Designing a small binder against the acyl carrier protein IacP

The target is the putative acyl carrier protein IacP from Tautonia, possibly a single domain of it. The starting design is a 78-residue minibinder with two helices. All structures and binding effects here are predicted by computer, and none is measured.

Target sequence: MSDQDLLSSVSGAIRSCSEVARDLAIDPHSRLVEDLSLDSLDLVAVMMHLQDEHAIELDLDAVPGFEVVSDLMTELARQVRPRAA

Starting binder sequence: SKEKKRMMNAMIRSLYEEFKPFRDLREKVRRLVKEAGDGEDSKELKKIQKKVDKEYDKLDKDFMKQIKFIGEIFKKLD

In silico complex, binder last:
């Protein structure tokens, strides 16, 4: 997935999971707490939405270390990489 | 290991399901405040939102601590 595809997927999940963030501008440098008002429960909800969207399993214990939207994009990119045969 | 990750995620998912009703309440209250704008009931709704946000913040801090604890447990498995 390109960075643009990752951002689109993550921002869509954020807007789907938060009424406050629905109308906000979201970019890779947006701060999850300070700019988007997302807490740990919101972030786990976002992660589970992404898991369902991509049919994958994300590292849910990584949530405490997330600070910006690009942290979510990095975790998504890491898990969607195709397996080599 | 893949089984350890799946088991850890299942524990975090189960924990999230315990907190989900409170998260849903907080989102509903936020929506009601947004819909009310500066309308007739907006003062009372904002007062309710403040109380709900205060209690929810306590729950969220507990949730974060439990995620960290679960992650540390699984990190130490040999």
């Amino acid at each position: 997935m390109s960075d643009q595809d990752l951002l689109s997927s993550v921002s869509g999940a954020i807007r789907s999971c938060s009424e406050v963030a629905r109308d906000l501008a979201i970019d890779p440098h947006s701060r999850l707490v300070e700019d988007l008002s997302l807490d740990s429960l919101d972030l786990v909800a976002v992660m589970m939405h992404l898991q369902d969207e991509h049919a994958i399993e994300l590292d849910l214990d990584a949530v405490p270390g997330f600070e910006v939207v690009s942290d979510l994009m990095t975790e998504l990119a890491r898990q969607v990489r195709p397996r080599a045969a | 290991s893949k089984e350890k990750k799946r088991m850890m995620n299942a524990m975090i998912r189960s924990l999230y399901e315990e907190f989900k009703p409170f998260r849903d309440l907080r989102e509903k209250v936020r929506r009601l405040v947004k819909e009310a704008g500066d309308g007739e009931d907006s003062k009372e709704l904002k007062k309710i939102q403040k109380k709900v946000d205060k209690e929810y913040d306590k729950l969220d801090k507990d949730f974060m601590k439990q995620i960290k604890f679960i992650g540390e447990i699984f990190k130490k498995l040999d």

The site centres on a largely nonpolar helical face formed by the target's Ser40, Leu41, Val44, Ala45 and Met48, with its Leu60 and Pro64 alongside. Acidic target residues, including Asp39, Asp42, Asp59 and Asp61, border this patch. Each trial edits the baseline, meaning the best design so far.

1. Could p.Ile67Trp cost the binder some of its grip on the target? Yes, the predicted grip loosens. In the binder's second helix, Ile67 rests against the target's Asp61 and Pro64. Tryptophan keeps Pro64 and reaches Val44 and Val63, but leaves Asp61, as does the binder's Ile12. The large ring probably disturbs the surrounding fit, and the starting design remains the baseline.

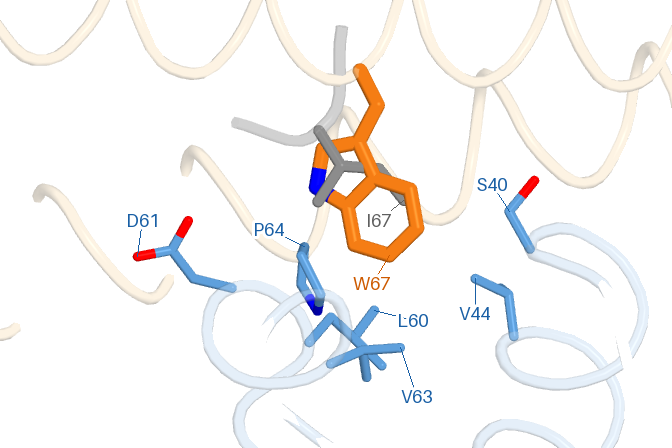
The p.Ile67Trp edit near the target's Val44, Asp61, Val63 and Pro64, with the old side chain gray, the new one orange and target residues blue. The close-ups each come from a single predicted structure, whose polar contacts are dashed; the discussion ignores those that don't recur across predictions.

2. Before p.Phe19Tyr + p.Asp60Asn + p.Phe63Lys goes on an order sheet, does it hurt binding? Yes, predicted binding suffers badly. The binder's Phe63, in the second helix, covers the target's Ser40, Leu41 and Val44, whereas lysine finds no stable partner. Nearby, Asn60 loses the aspartate's hydrogen bonds to the target's Ser40 and Leu41, while first-helix Tyr19 preserves a contact with Leu41. Uncovering the nonpolar patch is a plausible cause, though the three edits cannot be separated.

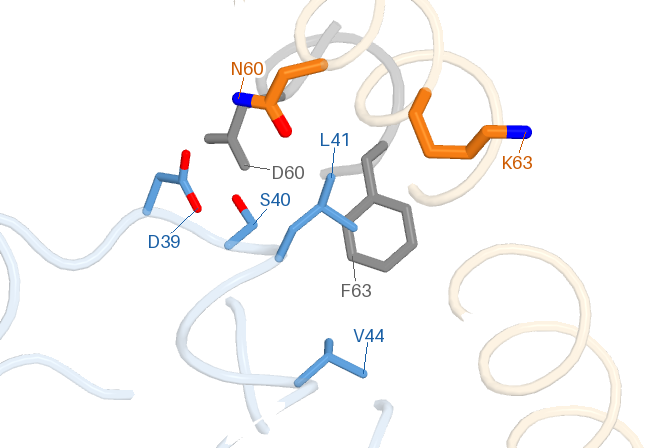
The p.Asp60Asn and p.Phe63Lys edits beside the target's Asp39, Ser40, Leu41 and Val44.

3. Would you expect p.Arg13Met + p.Phe63Trp + p.Gly71Ala to help the binder engage the target? No, it is predicted to hinder engagement. First-helix Met13 keeps the arginine's contact with the target's Met48 and adds Leu60, while second-helix Ala71 loses a marginal contact with Asp61. The binder's Trp63 still lies on Leu41 and Val44 and now hydrogen-bonds to Ser40. However, the binder's Asp60 loses backbone hydrogen bonds to that serine, so the larger ring may unsettle its neighbour.

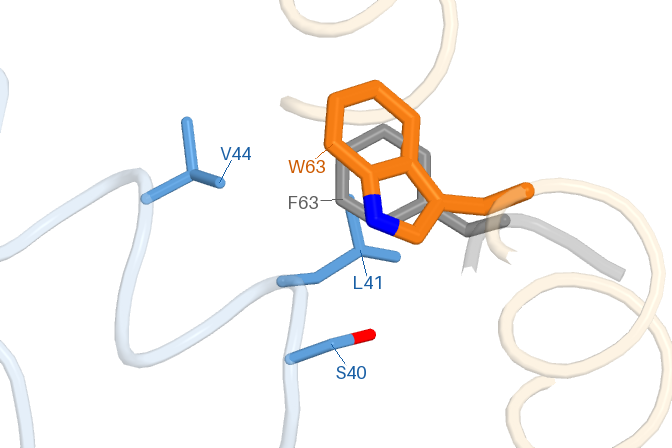
The p.Phe63Trp edit with the target's Ser40, Leu41 and Val44.

4. Would one anticipate weaker binding from p.Lys5Asn + p.Arg6Tyr + p.Phe63Trp? Yes, much weaker binding is predicted. Early in the binder's first helix, Lys5 forms a salt bridge with the target's Asp59 and a hydrogen bond with Gln79, and Arg6 grazes Glu57. Neither replacement holds on to the target. Since Trp63 retains the phenylalanine's partners, removing two positive charges beside acidic residues may explain much of the loss.

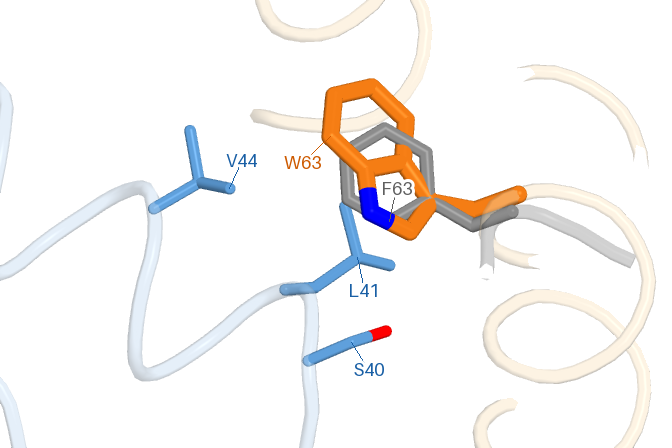
The p.Phe63Trp edit against the target's Ser40, Leu41 and Val44.

5. What does p.Arg23Lys + p.Phe63Tyr + p.Ile67Pro do to recognition of the target? Predicted recognition suffers severely. In the baseline, the binder's first-helix Arg23 pairs with the target's Asp42, touches Leu41 and hydrogen-bonds to the backbone of Cys17. The variant cannot be placed reliably on the target, so its contacts are unknown. Proline lacks the backbone hydrogen that a helix needs, making Pro67 a suspect, but the other edits could contribute.

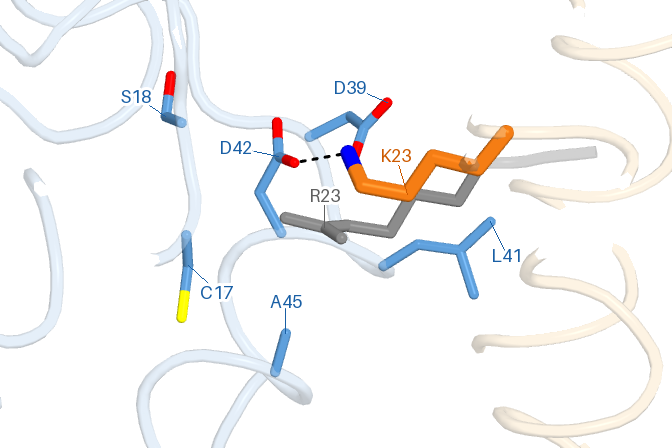
The p.Arg23Lys edit near the target's Cys17, Leu41 and Asp42.

6. Might p.Met8Lys + p.Asp53Asn + p.Asp60Val be expected to bind more poorly? No, it is predicted to bind better, and all three edits enter the baseline. First-helix Lys8 keeps the methionine's contact with the target's Asp61 and adds a salt bridge. The binder's Val60 gives up the hydrogen bonds to Ser40 and Leu41, but rests on the target's Asp39 without the aspartate's repelling charge. Second-helix position 53 makes no lasting contact either way. Every edit makes the binder more positive, which plausibly suits this acidic site, although none can be credited alone.

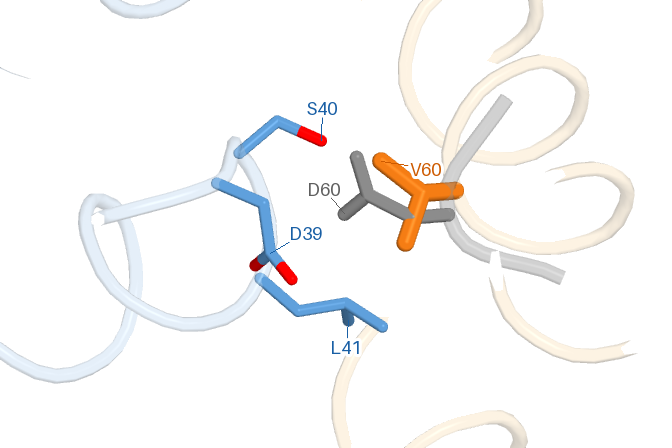
The p.Asp60Val edit beside the target's Asp39, Ser40 and Leu41.

7. Could p.Phe63Leu loosen the binder's hold? Yes, the predicted hold weakens sharply. Leucine still touches the target's Leu41 but no longer reaches Ser40 or Val44. Because this edit comes alone, it shows that being nonpolar is not enough here. The broad, flat ring of phenylalanine seems necessary to span the patch.

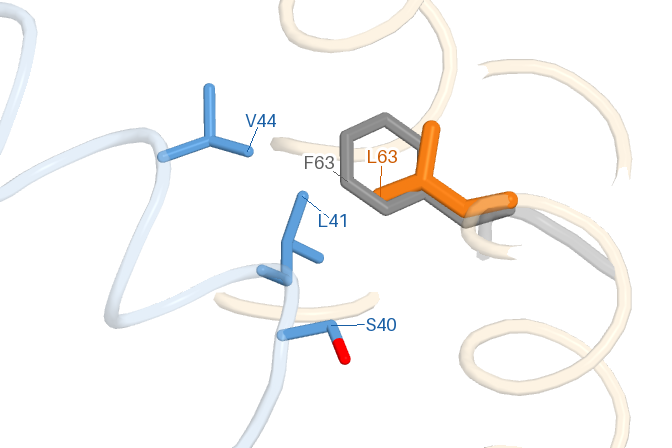
The p.Phe63Leu edit facing the target's Ser40, Leu41 and Val44.

8. Before anyone orders p.Val60Lys, does it harm binding? Yes, predicted binding drops steeply. A lysine beside the target's Asp39 looks attractive, yet it only lies against that residue, as valine does, without forming a salt bridge. Farther away, the binder's Arg13 gains a salt bridge to Asp52, and its Asn9 loses a hydrogen bond to the backbone of Leu60. These contacts do not explain so large a drop, but positive charge evidently does not help everywhere.

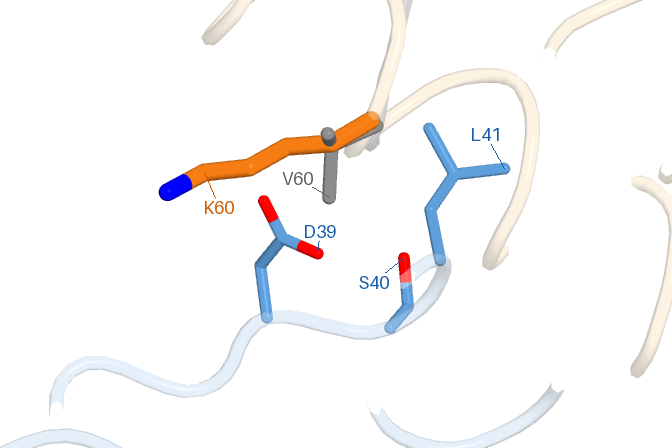
The p.Val60Lys edit near the target's Asp39, Ser40 and Leu41.

9. Would you expect p.Lys2Trp + p.Asn9His + p.Tyr16Trp to aid engagement? No, it is predicted to hinder engagement greatly. All three lie in the binder's first helix, where position 2 stays clear of the target. Asn9 hydrogen-bonds to the target's Gln51 and Glu57 and to the backbone of Leu58 and Leu60. Histidine keeps only the Gln51 bond, and the binder's Lys5 also loses its polar links. Trp16 preserves the tyrosine's contacts with Leu41, Val44, Ala45 and Met48, so the broken network around position 9 is the likelier cause.

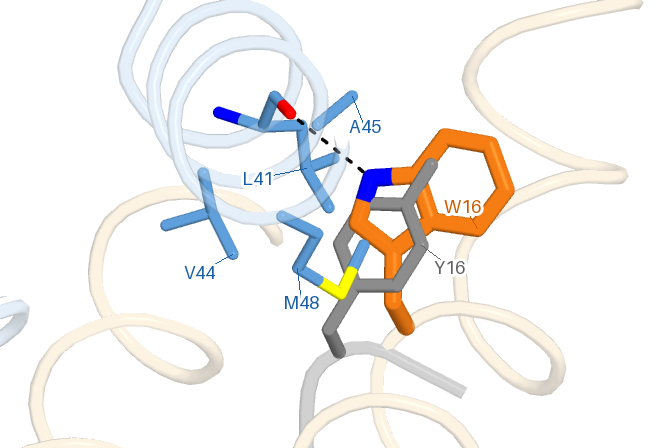
The p.Tyr16Trp edit over the target's Leu41, Val44, Ala45 and Met48.

10. Would one anticipate p.Phe19Tyr + p.Arg26Lys + p.Phe63Met to bind less well than the baseline? Yes, far weaker binding is predicted. In the binder's first helix, Tyr19 stays on the target's Leu41, and Lys26 turns a faint contact with Asp39 into a salt bridge. Met63 reaches Leu41 and Val44 but misses Ser40. Losing the ring may again be costly, though the other edits are not ruled out.

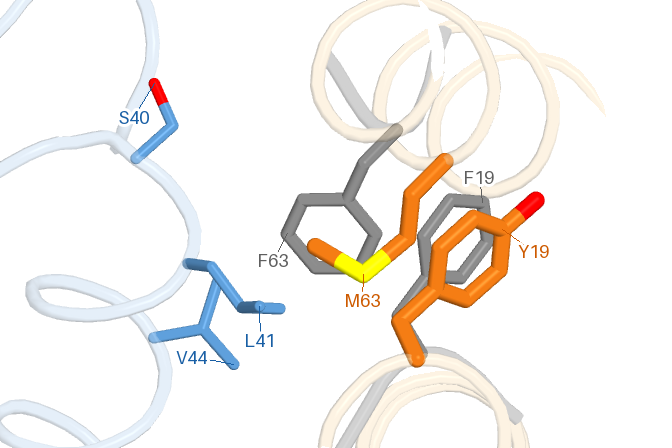
The p.Phe63Met and p.Phe19Tyr edits around the target's Ser40, Leu41 and Val44.

11. How does p.Met64Thr affect recognition? Predicted recognition improves, and the edit joins the baseline. In the binder's second helix, Met64 simply leans on the target's Ser40 and Pro64. Threonine keeps the proline contact and hydrogen-bonds to the serine. With both a methyl and a hydroxyl group, it seems well matched to a spot that is part nonpolar and part polar.

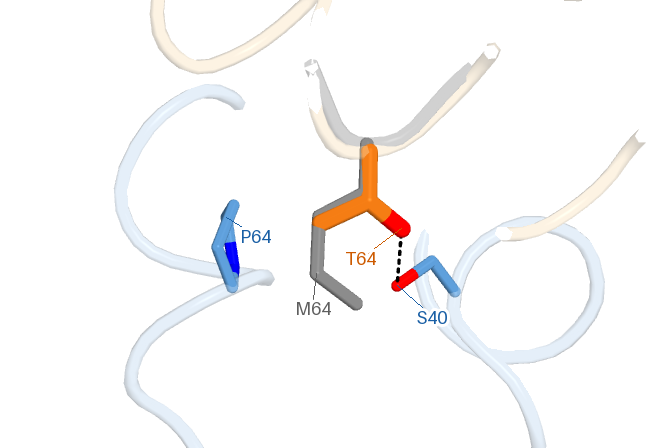
The p.Met64Thr edit with the target's Ser40 and Pro64.

12. Might p.Lys2Met + p.Ile67Thr + p.Lys68Ile bind more poorly? No, predicted binding is similar, and the baseline stands. The binder's position 2 remains out of contact, Thr67 keeps the target's Asp61 and Pro64, and neighbouring Ile68 touches Pro64 as lysine does. Its Lys8 gains a salt bridge to Asp59 with no net benefit. This edge of the interface appears tolerant.

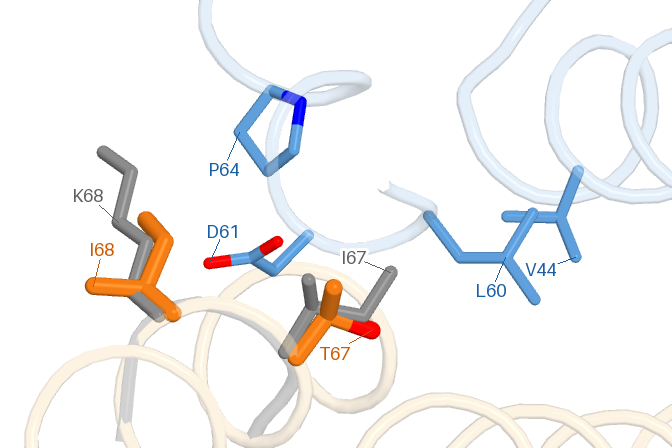
The p.Ile67Thr and p.Lys68Ile edits near the target's Asp61 and Pro64.

13. Could p.Ile67Val cost the binder any grip? No, the predicted grip stays about the same, so isoleucine is retained. Valine is one carbon smaller and still meets the target's Asp61 and Pro64. A compact, branched side chain seems sufficient here.

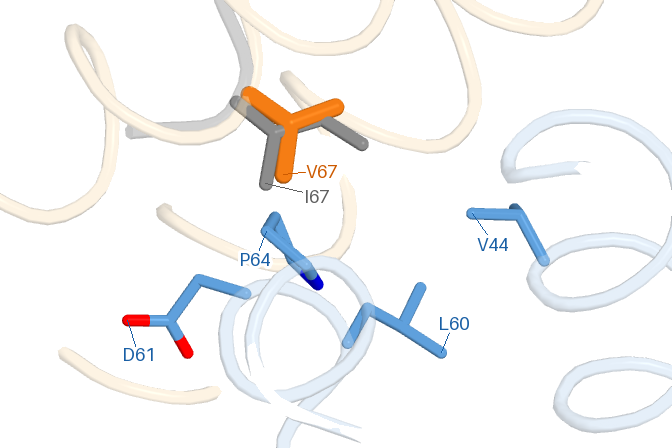
The p.Ile67Val edit beside the target's Asp61 and Pro64.

14. Before p.Phe19Val + p.Arg23Lys + p.Ile67Thr is ordered, does it hurt binding? Yes, predicted binding suffers. The binder's Lys23 preserves the salt bridge to the target's Asp42 but loses the hydrogen bond to the Cys17 backbone, which arginine's longer, forked tip can reach. Val19 still touches Leu41, with less surface to offer. Thr67 keeps its partners and appears in the neutral trial 12, so suspicion falls on the other two edits.

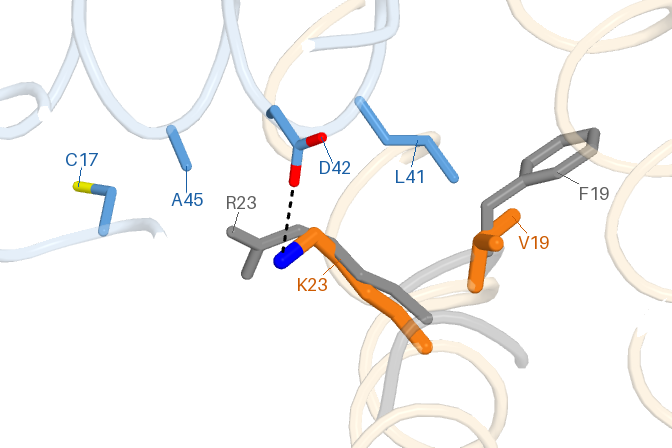
The p.Arg23Lys and p.Phe19Val edits near the target's Cys17, Leu41 and Asp42.

15. Would you expect p.Arg6Lys + p.Arg30Tyr + p.Phe63His to help engagement? No, it is predicted to hinder it. In the binder's first helix, Lys6 only brushes the target's Glu57, which arginine lies against, while Tyr30 keeps Val20 and adds Glu19. His63 hydrogen-bonds to Ser40 and touches Leu41 but loses Val44. Its smaller, polar ring may cover the patch too poorly for gains elsewhere to compensate.

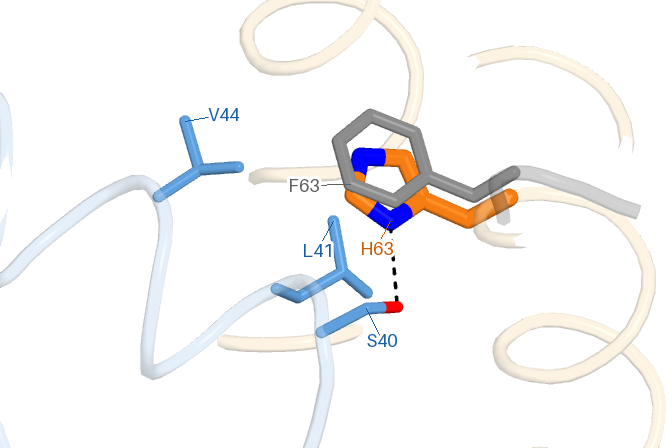
The p.Phe63His edit with the target's Ser40, Leu41 and Val44.

16. Would one anticipate weaker binding from p.Lys75Ser? No, comparable binding is predicted, and the baseline is unchanged. Near the end of the binder's second helix, neither residue holds a contact with the target. The distant Arg6 of the binder slips off Glu57 without evident cost.

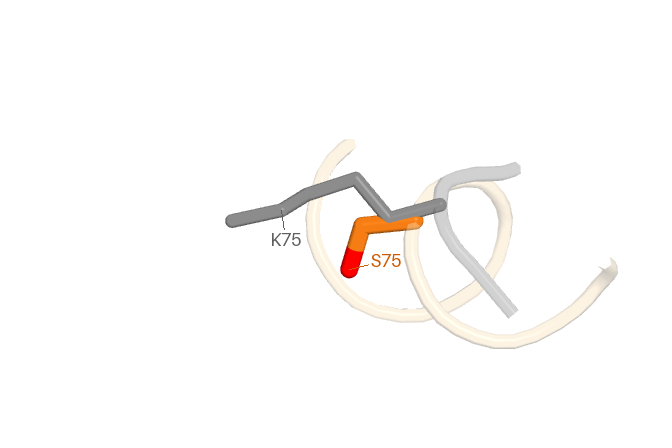
The p.Lys75Ser edit, with no target residue close enough to be drawn.

The best design is that of trial 11, carrying p.Met8Lys + p.Asp53Asn + p.Asp60Val + p.Met64Thr. It is predicted to bind far better than the starting design, and its interface is modelled with confidence.

Final binder sequence: SKEKKRMKNAMIRSLYEEFKPFRDLREKVRRLVKEAGDGEDSKELKKIQKKVNKEYDKLVKDFTKQIKFIGEIFKKLD

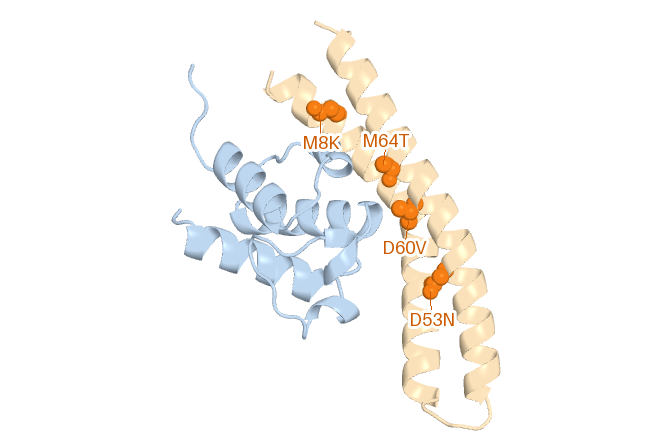
The whole final complex, with the target pale blue, the binder pale orange and side chains that differ from the start as orange spheres.

The predictions favor a binder that covers the target's nonpolar face with aromatic rings. Binder Phe63 spans Ser40, Leu41 and Val44, and every variant replacing it fares worse, although only leucine is tested alone. Binder Tyr16 and Phe19 complete the cover. Around them, the predictions favor Lys5, Lys8 and Arg23 opposite the target's Asp59, Asp61 and Asp42, respectively, with Asn9 bonding to the target's backbone and Thr64 to its Ser40.

They also favor compact side chains in two places: valine at binder position 60, and isoleucine or valine at 67. They argue against lysine at 60, tryptophan and probably proline at 67, and edits that dismantle the polar network around Lys5 and Asn9.